Mutating a nanobody against a GCN5-related N-acetyltransferase

The target is a GCN5-related N-acetyltransferase from Terriglobus saanensis: MIRRAVLGDIEAMRELATEAKEAPHWLEADYRALVEVGVSGVAEIEGVLAGFICGRVLLPGLEAELESIVVAKKYRRQGVGKALSDWLLHAIAAKEVRLEVRESNAAARSMYRAMGFEDVGLRRGYYSQPVEDAILMLRTDVSR

The starting binder is a nanobody: EVQLVESGGGLVQAGGSLRLSCVASGIIFDDDVLAWYRQPPGNERDWVATIGEIVILYADSVKGRFTVSRDNAKNTLYLQMNSLEPEDTATYYCWDDDRKIWGQGTLVTVSS

Backbone model:
């Protein structure tokens, strides 16, 4: 099942994120804000958290930002990531979802493309430590 | 030619049941990740259910009422829809995620 995240999910979300190298290392308060103020969903399989997605509305009815998506290693390549992102598009009622990713992060970029995101821009020097360009990616349609 | 063809749609009264089928030709589903989507009249296409090798996921709005399954011997994906509600009225689409192929859709109309 994919459902809206609740505060009780935060511990499991943080544990899952710790196992994923690509996930941000957010504090409990950061997850709480994304669950309470943002739009976050969880994929649950037989009571076990298989993955989660955190999003933020930028322009209501129009644009959202993907903040994080994590899929447990056991459940990768099973359609969980795409189902979560499709869920997010519906839940926000947004026409598009965007994200930024390090240009060198080939693994994350490949994952986002499999989820239907496309490269749409570049922001020079966006990241620091080290300085690196960001690839801007966008998803506009569930049918992709 | 590669095609996904949905069938089993129609008019049904609220509380009724329908079973949708999606048959592939020109390919074999095997262990492909498959999904059902639906597009209500005048709205965007929404995710309904996903079936992979070890994963079955449902949208919250259909959990407990809909069951996705597959029969690889018949190269067919199924959606059993029970306790249908007017909000389930939509064109239902089959999706093969590995091959990035949509079916043509089958219309389900649930009357009150």
């Amino acid at each position: 099942m994919i459902r809206r995240a609740v505060l009780g999910d935060i511990e499991a979300m943080r544990e899952l994120a710790t196992e994923a190298k690509e996930a941000p290392h957010w504090l409990e308060a950061d997850y709480r804000a994304l669950v309470e103020v943002g739009v976050s969903g969880v994929a649950e399989i037989e009571g076990v958290l298989a993955g989660f997605i955190c999003g933020r509305v930028l322009l209501p009815g129009l644009e959202a930002e993907l903040e994080s998506i994590v899929v447990a290693k056991k459940y990768r390549r099973q359609g969980v990531g795409k189902a979560l992102s499709d869920w997010l598009l519906h839940a926000i009622a947004a026409k598009e979802v965007r994200l930024e990713v390090r240009e060198s992060n080939a693994a994350a970029r490949s994952m986002y493309r499999a989820m239907g995101f496309e490269d749409v821009g570049l922001r020079r020097g966006y990241y620091s430590q080290p300085v690196e360009d960001a690839i801007l990616m966008l998803r506009t349609d569930v049918s992709r | 030619e590669v095609q996904l063809v949905e069938s089993g749609g129609g008019l049904v009264q609220a509380g009724g049941s329908l079973r949708l089928s999606c048959v592939a030709s020109g390919i074999i589903f095997d262990d492909d990740v498959l999904a059902w989507y639906r597009q209500p009249p005048g709205n965007e296409r929404d995710w309904v259910a996903t079936i992979g090798e070890i994963v079955i996921l449902y949208a919250d709005s259909v959990k407990g009422r809909f069951t996705v399954s597959r029969d690889n011997a018949k190269n067919t994906l199924y959606l059993q829809m029970n306790s249908l509600e007017p909000e389930d009225t939509a064109t239902y689409y089959c999706w093969d995620d590995d091959r990035k192929i949509w079916g043509q859709g089958t219309l389900v109309t649930v009357s009150s």

The site spans the target's strand residues Met1, Ile2 and Ile45, a loop carrying Tyr75, Gln78 and Gly79, and a helix bearing Val80, Lys82, Asp86 and His90. Numbering is sequential along each chain, without an antibody scheme. Every structure and effect here is predicted; nothing is measured. Each candidate is compared with its parent, the best design so far.

Does G52Y/I54D reduce the binder's affinity for the target?

Prediction: Yes, affinity seems to fall sharply. In the parent's CDR2 loop, Gly52 grazes target Gln78, while Ile54 rests against target Tyr75 and Gln78. The candidate has no reliable placement. Added bulk or a charge in a packing position could be responsible.

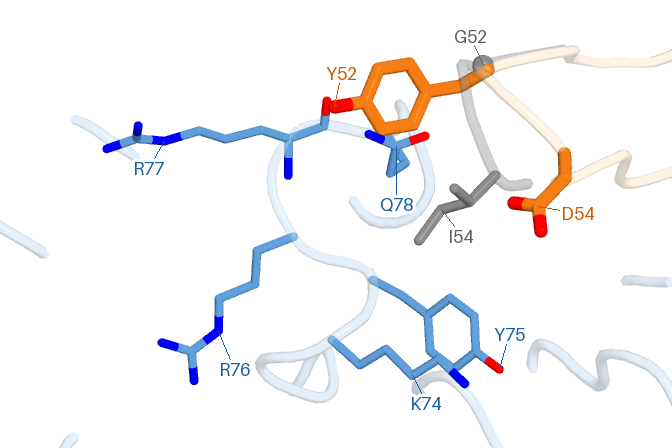
G52Y/I54D laid onto the parent's pose near target Tyr75 and Gln78, with old side chains gray, new ones orange and target residues blue. Throughout, dashed lines are the polar contacts of just the one model drawn; some don't hold up in repeat predictions, and the text doesn't count them.

Would the binder bind better or worse after T50D/Y58S?

Prediction: Much worse, with no dependable pose. Binder Thr50 originally skims target Gln78, Gly79 and Ala83, and Tyr58 pairs its backbone with target Ile2. Burying aspartate may be costly, though the two mutations cannot be separated.

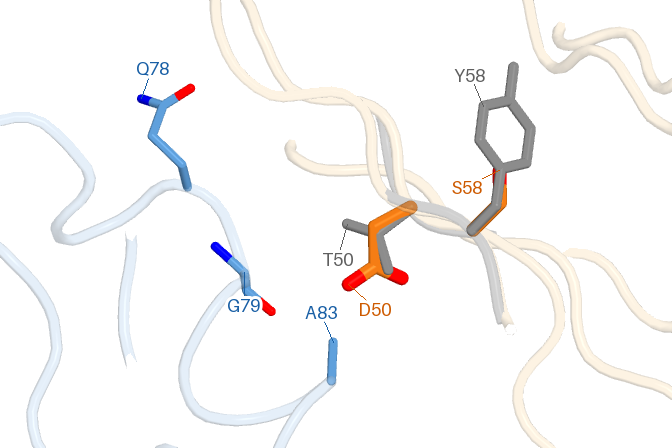
T50D/Y58S on the parent's pose, with target Gln78, Gly79 and Ala83.

What should we expect of I54P/W95Y relative to the parent?

Prediction: Binding is likely severely impaired, and the pose is uncertain. Proline lacks an amide hydrogen and restricts the chain, which could disturb binder Ile54's backbone hydrogen bond to target Gln78. Tyrosine also offers less surface than Trp95 for target Lys82.

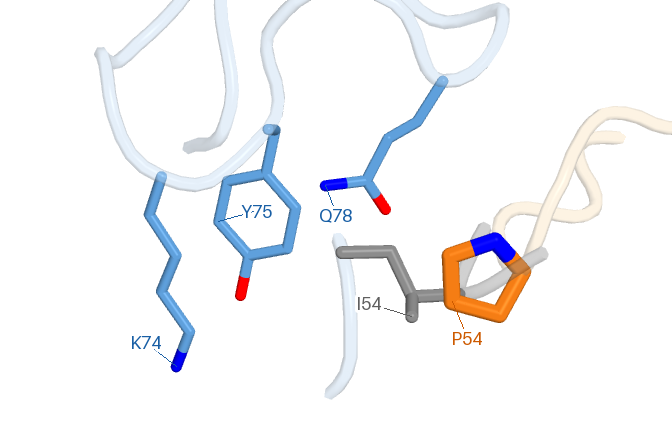
I54P beside target Lys74, Tyr75 and Gln78.

Does V33P weaken binding?

Prediction: No, affinity seems to increase, and this candidate becomes the parent. Proline in CDR1 lies against target Gln78, as valine does. Binder Ile54 gains contact with target Lys74, although binder Tyr37 and Trp102 lose hydrogen bonds to target Lys82 and Ser143. The contacts give no clear explanation; perhaps proline steadies the loop.

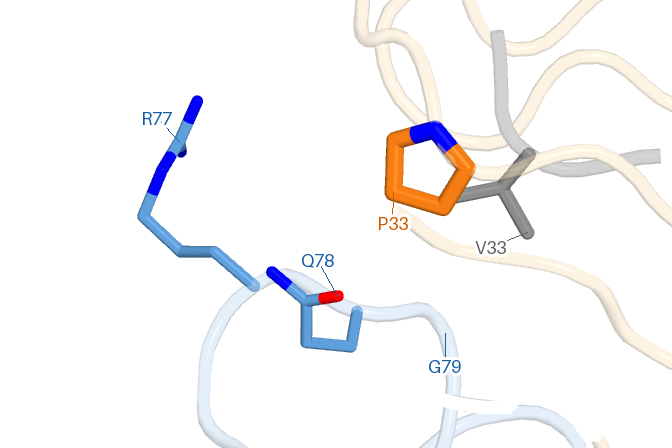
V33P beside target Arg77, Gln78 and Gly79.

Is binding better or worse after L57M?

Prediction: Far worse, apparently. Binder Leu57 nestles among target Met1, Ile2, Ala43, Ile45 and Val80. Methionine keeps only Ile45 and Val80, and binder Tyr58 loses its backbone bond to Ile2. Both side chains are hydrophobic, so leucine's particular shape probably matters.

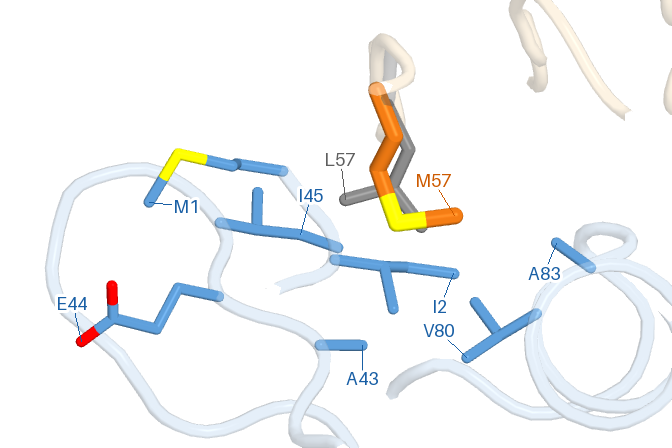
L57M among target Met1, Ile2, Ile45 and Val80.

How should P33Q/E53N/Y58A compare with the parent?

Prediction: Likely much weaker, and in a different pose. Binder residue 33 moves from target Gln78 to Lys82 and Ala83, while residues 53 and 58 lose their backbone bonds to Gln78 and Ile2. With the whole binder shifted, no single mutation can be blamed.

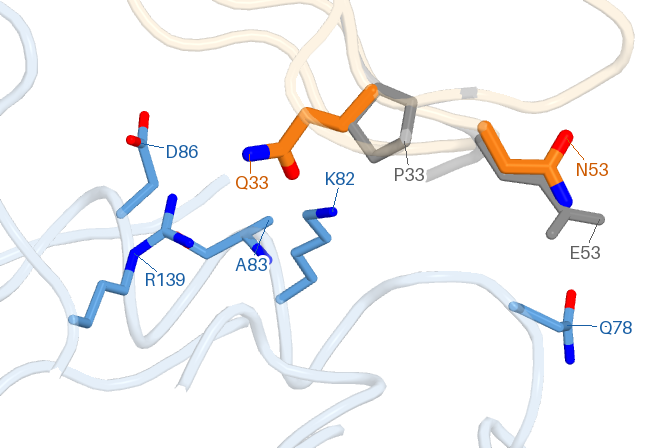
P33Q/E53N near target Gln78, Lys82 and Ala83, with the parent laid onto the new pose.

Does E53S lower affinity?

Prediction: No, affinity seems steady, and the parent stays. Serine keeps the backbone hydrogen bond to target Gln78 and adds one through its side chain. That bond may merely replace one to water.

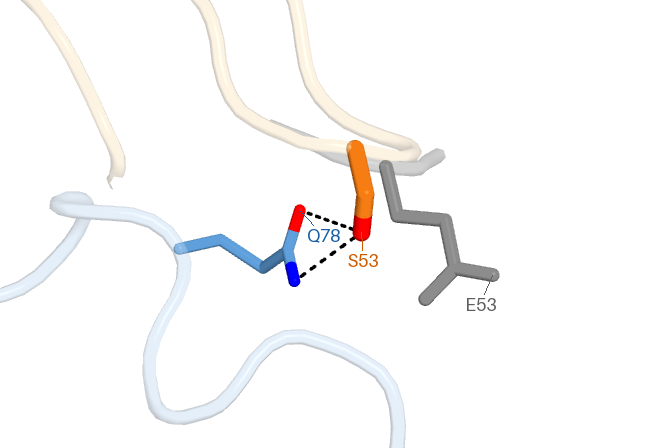
E53S beside target Gln78.

Would G52P/L57I/D97T bind better or worse?

Prediction: Much worse, without a credible pose. Binder Gly52 and Asp97 only brush the target in the parent, whereas Leu57 is well packed. Isoleucine branches closer to the backbone and may fit less well, or proline may distort CDR2.

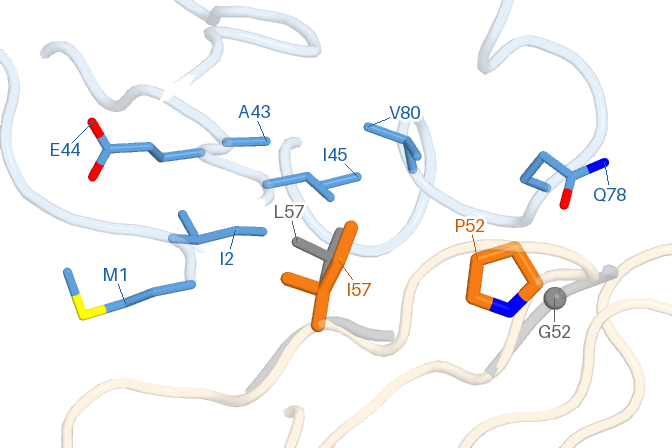
G52P/L57I on the parent's pose, with target Ile2, Ile45, Gln78 and Val80.

What is the expected effect of K100Q?

Prediction: Likely comparable to the parent, which is retained. This CDR3 residue trades contact with target Ala114 for a hydrogen bond to Ser110, and binder Tyr37 regains its bond to target Lys82. A positive charge at position 100 seems dispensable.

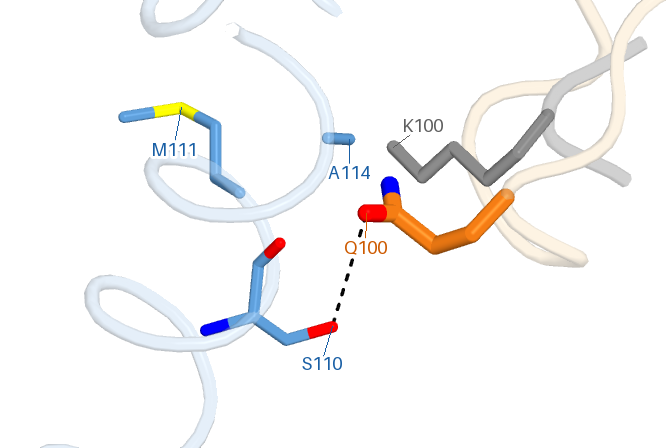
K100Q near target Ser110, Met111 and Ala114.

Does P33S/T50L/D97N cost the binder affinity?

Prediction: Yes, seemingly a great deal, and no trustworthy pose emerges. The parent's Pro33 and Thr50 sit against target Gln78 and Gly79, with binder Asp97 nearby. Serine might loosen CDR1, or leucine might crowd the target's loop.

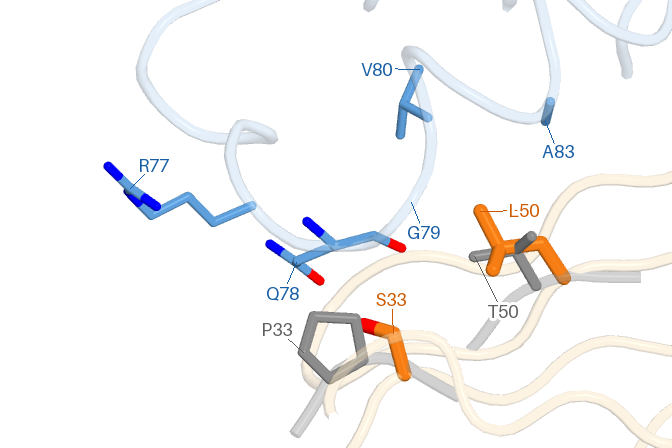
P33S/T50L near target Gln78, Gly79 and Ala83.

With T50F/I54M/V55I, would the nanobody bind better or worse?

Prediction: Far worse, with the placement unresolved. Binder Thr50 meets target Gly79, Ile54 lies along the same loop, and Val55 fits among target Ile45, Tyr75, Gln78 and Val80. The replacements are all hydrophobic but larger or longer, which suggests limited room.

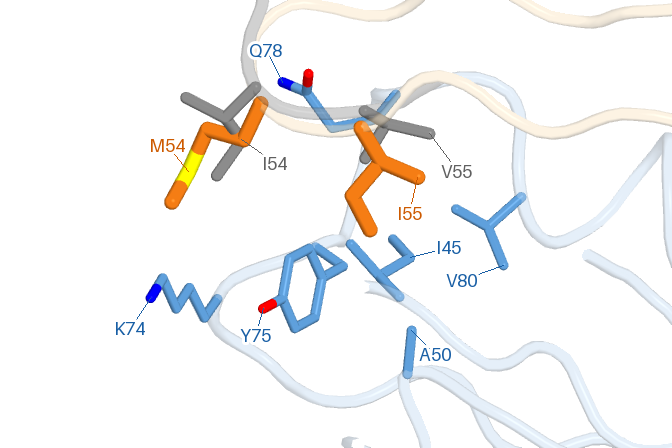
I54M/V55I on the parent's pose, with target Ile45, Tyr75, Gln78 and Val80.

Where should G52W/V55P stand against the parent?

Prediction: Likely far behind, and it has no convincing place on the target. Tryptophan puts a large ring where glycine skirts target Gln78, and proline may bend the binder away from Val55's hydrophobic contacts. Either could be enough.

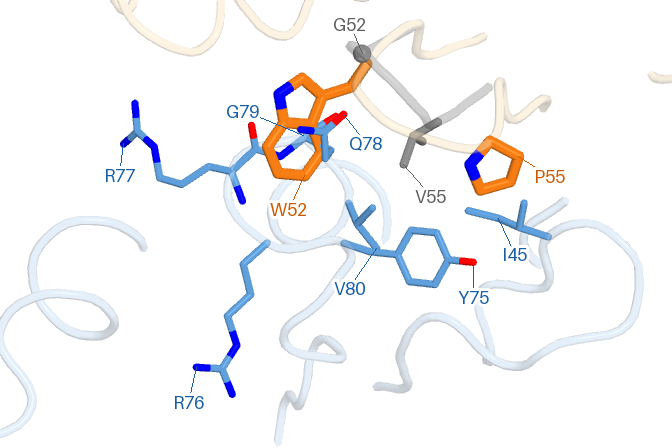
G52W/V55P on the parent's pose, with target Ile45, Tyr75 and Gln78.

Does I54V/L57S/Y58W reduce affinity?

Prediction: Yes, it seems to drop steeply, leaving no clear pose. Valine shortens a binder side chain that meets target Lys74 and Tyr75, and small, polar serine probably cannot cover the patch beneath Leu57. Tryptophan's own effect is unknown.

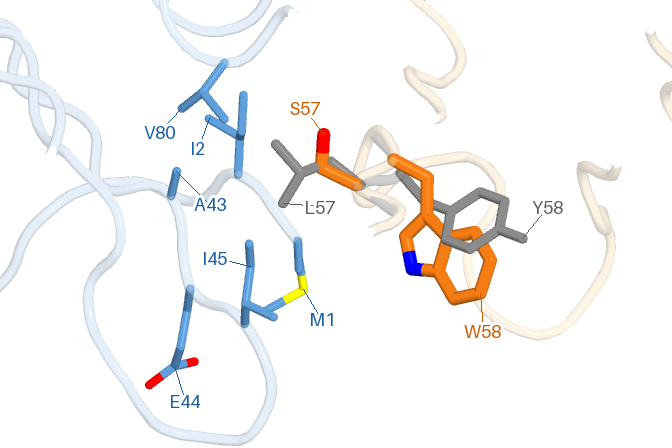
L57S/Y58W on the parent's pose, with target Met1, Ile2, Ile45 and Val80.

Would the binder fare better or worse with F29S/Y58M?

Prediction: Better, and this becomes the parent. Binder residue 29 has no lasting target contact before or after, and Met58 preserves the backbone bond to target Ile2. Binder Pro33 now reaches target Gly79, while binder Tyr37 and Arg45 meet target Val142. The benefit appears indirect and could come from either mutation.

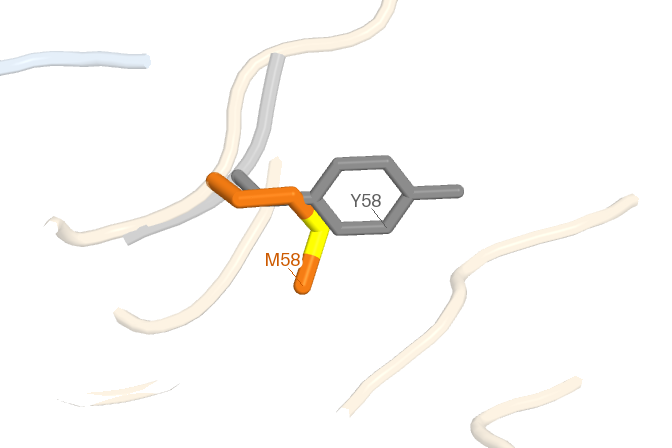
Y58M, with no target residue close enough to be drawn.

What outcome do we expect from E53S/A59V/K100Q?

Prediction: Likely improved over the parent, so all three are carried forward. Binder Ser53 adds a hydrogen bond to target Gln78, Val59 lightly meets target Trp87 as well as Ile2, and Gln100 gives up lysine's bond to the backbone of target Ala114. Binder Glu44 gains a salt bridge with target Arg139, while packing against target Val142 is lost. E53S and K100Q are each neutral in an earlier parent, so A59V or the combination may be responsible.

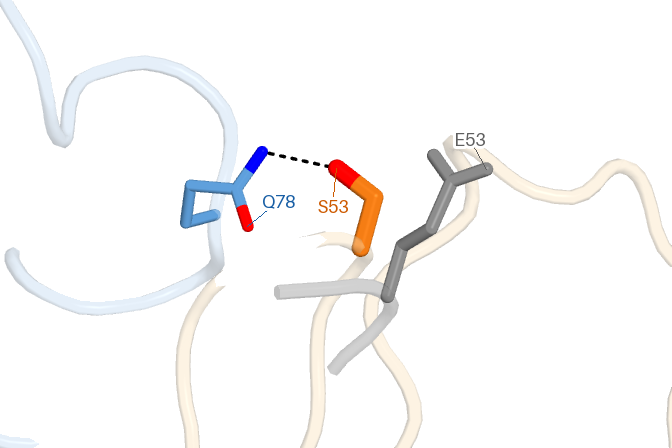
E53S next to target Gln78.

Does P33H/G52L/L57I diminish affinity?

Prediction: Yes, apparently by a wide margin, with no settled pose. Histidine replaces the proline lying against target Gln78 and Gly79, leucine adds bulk near Gln78, and isoleucine reshapes binder position 57. Any of these might spoil the fit.

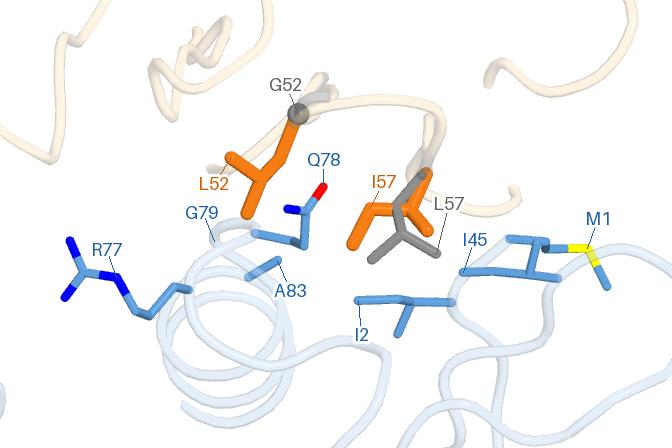
G52L/L57I on the parent's pose, with target Ile2, Ile45 and Gln78.

Is S53F/L57T a better or worse binder?

Prediction: Much worse, and its position on the target is doubtful. Phenylalanine cannot make serine's side-chain bond to target Gln78, and the smaller, more polar threonine probably covers the target's Ile2 and Ile45 poorly.

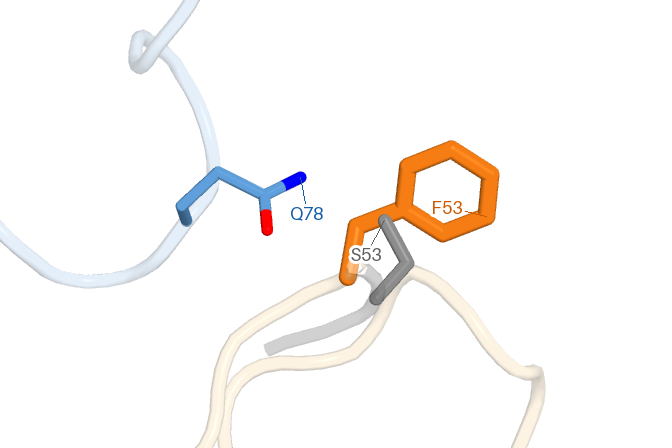
S53F on the parent's pose, beside target Gln78.

The best design overall carries F29S/V33P/E53S/Y58M/A59V/K100Q and is predicted to bind far better than the start, with a confidently modelled interface: EVQLVESGGGLVQAGGSLRLSCVASGIISDDDPLAWYRQPPGNERDWVATIGSIVILMVDSVKGRFTVSRDNAKNTLYLQMNSLEPEDTATYYCWDDDRQIWGQGTLVTVSS

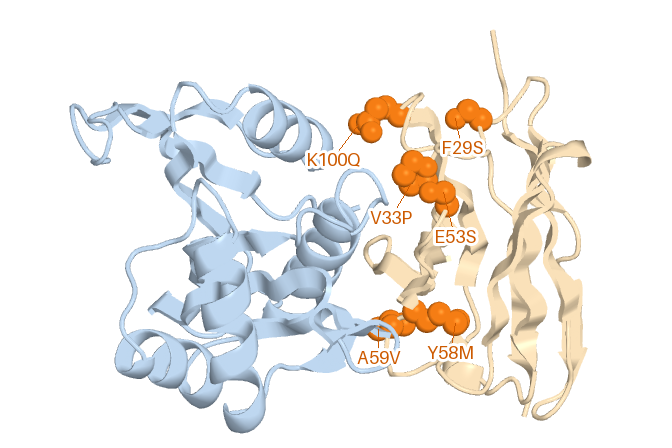
The final complex, with the target pale blue, the binder pale orange and mutated side chains as orange spheres.

What, then, does this target want? The predictions favor closely fitting aliphatic side chains in CDR2: Ile54 and Val55 against target Tyr75 and Gln78, and Leu57 over target Met1, Ile2, Ala43, Ile45 and Val80. They also favor proline at binder position 33, against the target's loop. Binder residues 58 and 60 pair their backbones with target Ile2, and either tyrosine or methionine serves at 58. Serine or glutamate at binder position 53 maintains the backbone bond to Gln78.

Around this core, the modelled binder uses aromatic side chains: Trp47 on target Ile2 and Ala83, Trp95 on Lys82, and Tyr37 hydrogen bonding to Lys82 and Asp86. Its acidic Glu44 and Asp46 engage target Arg139 and His90.

The predictions discourage replacing binder Leu57, even with methionine. They also lean against bulk or charge at Thr50 and against replacing Gly52, Ile54 or Val55, although that evidence comes only from combined mutations. They favor keeping this core intact and making changes around it.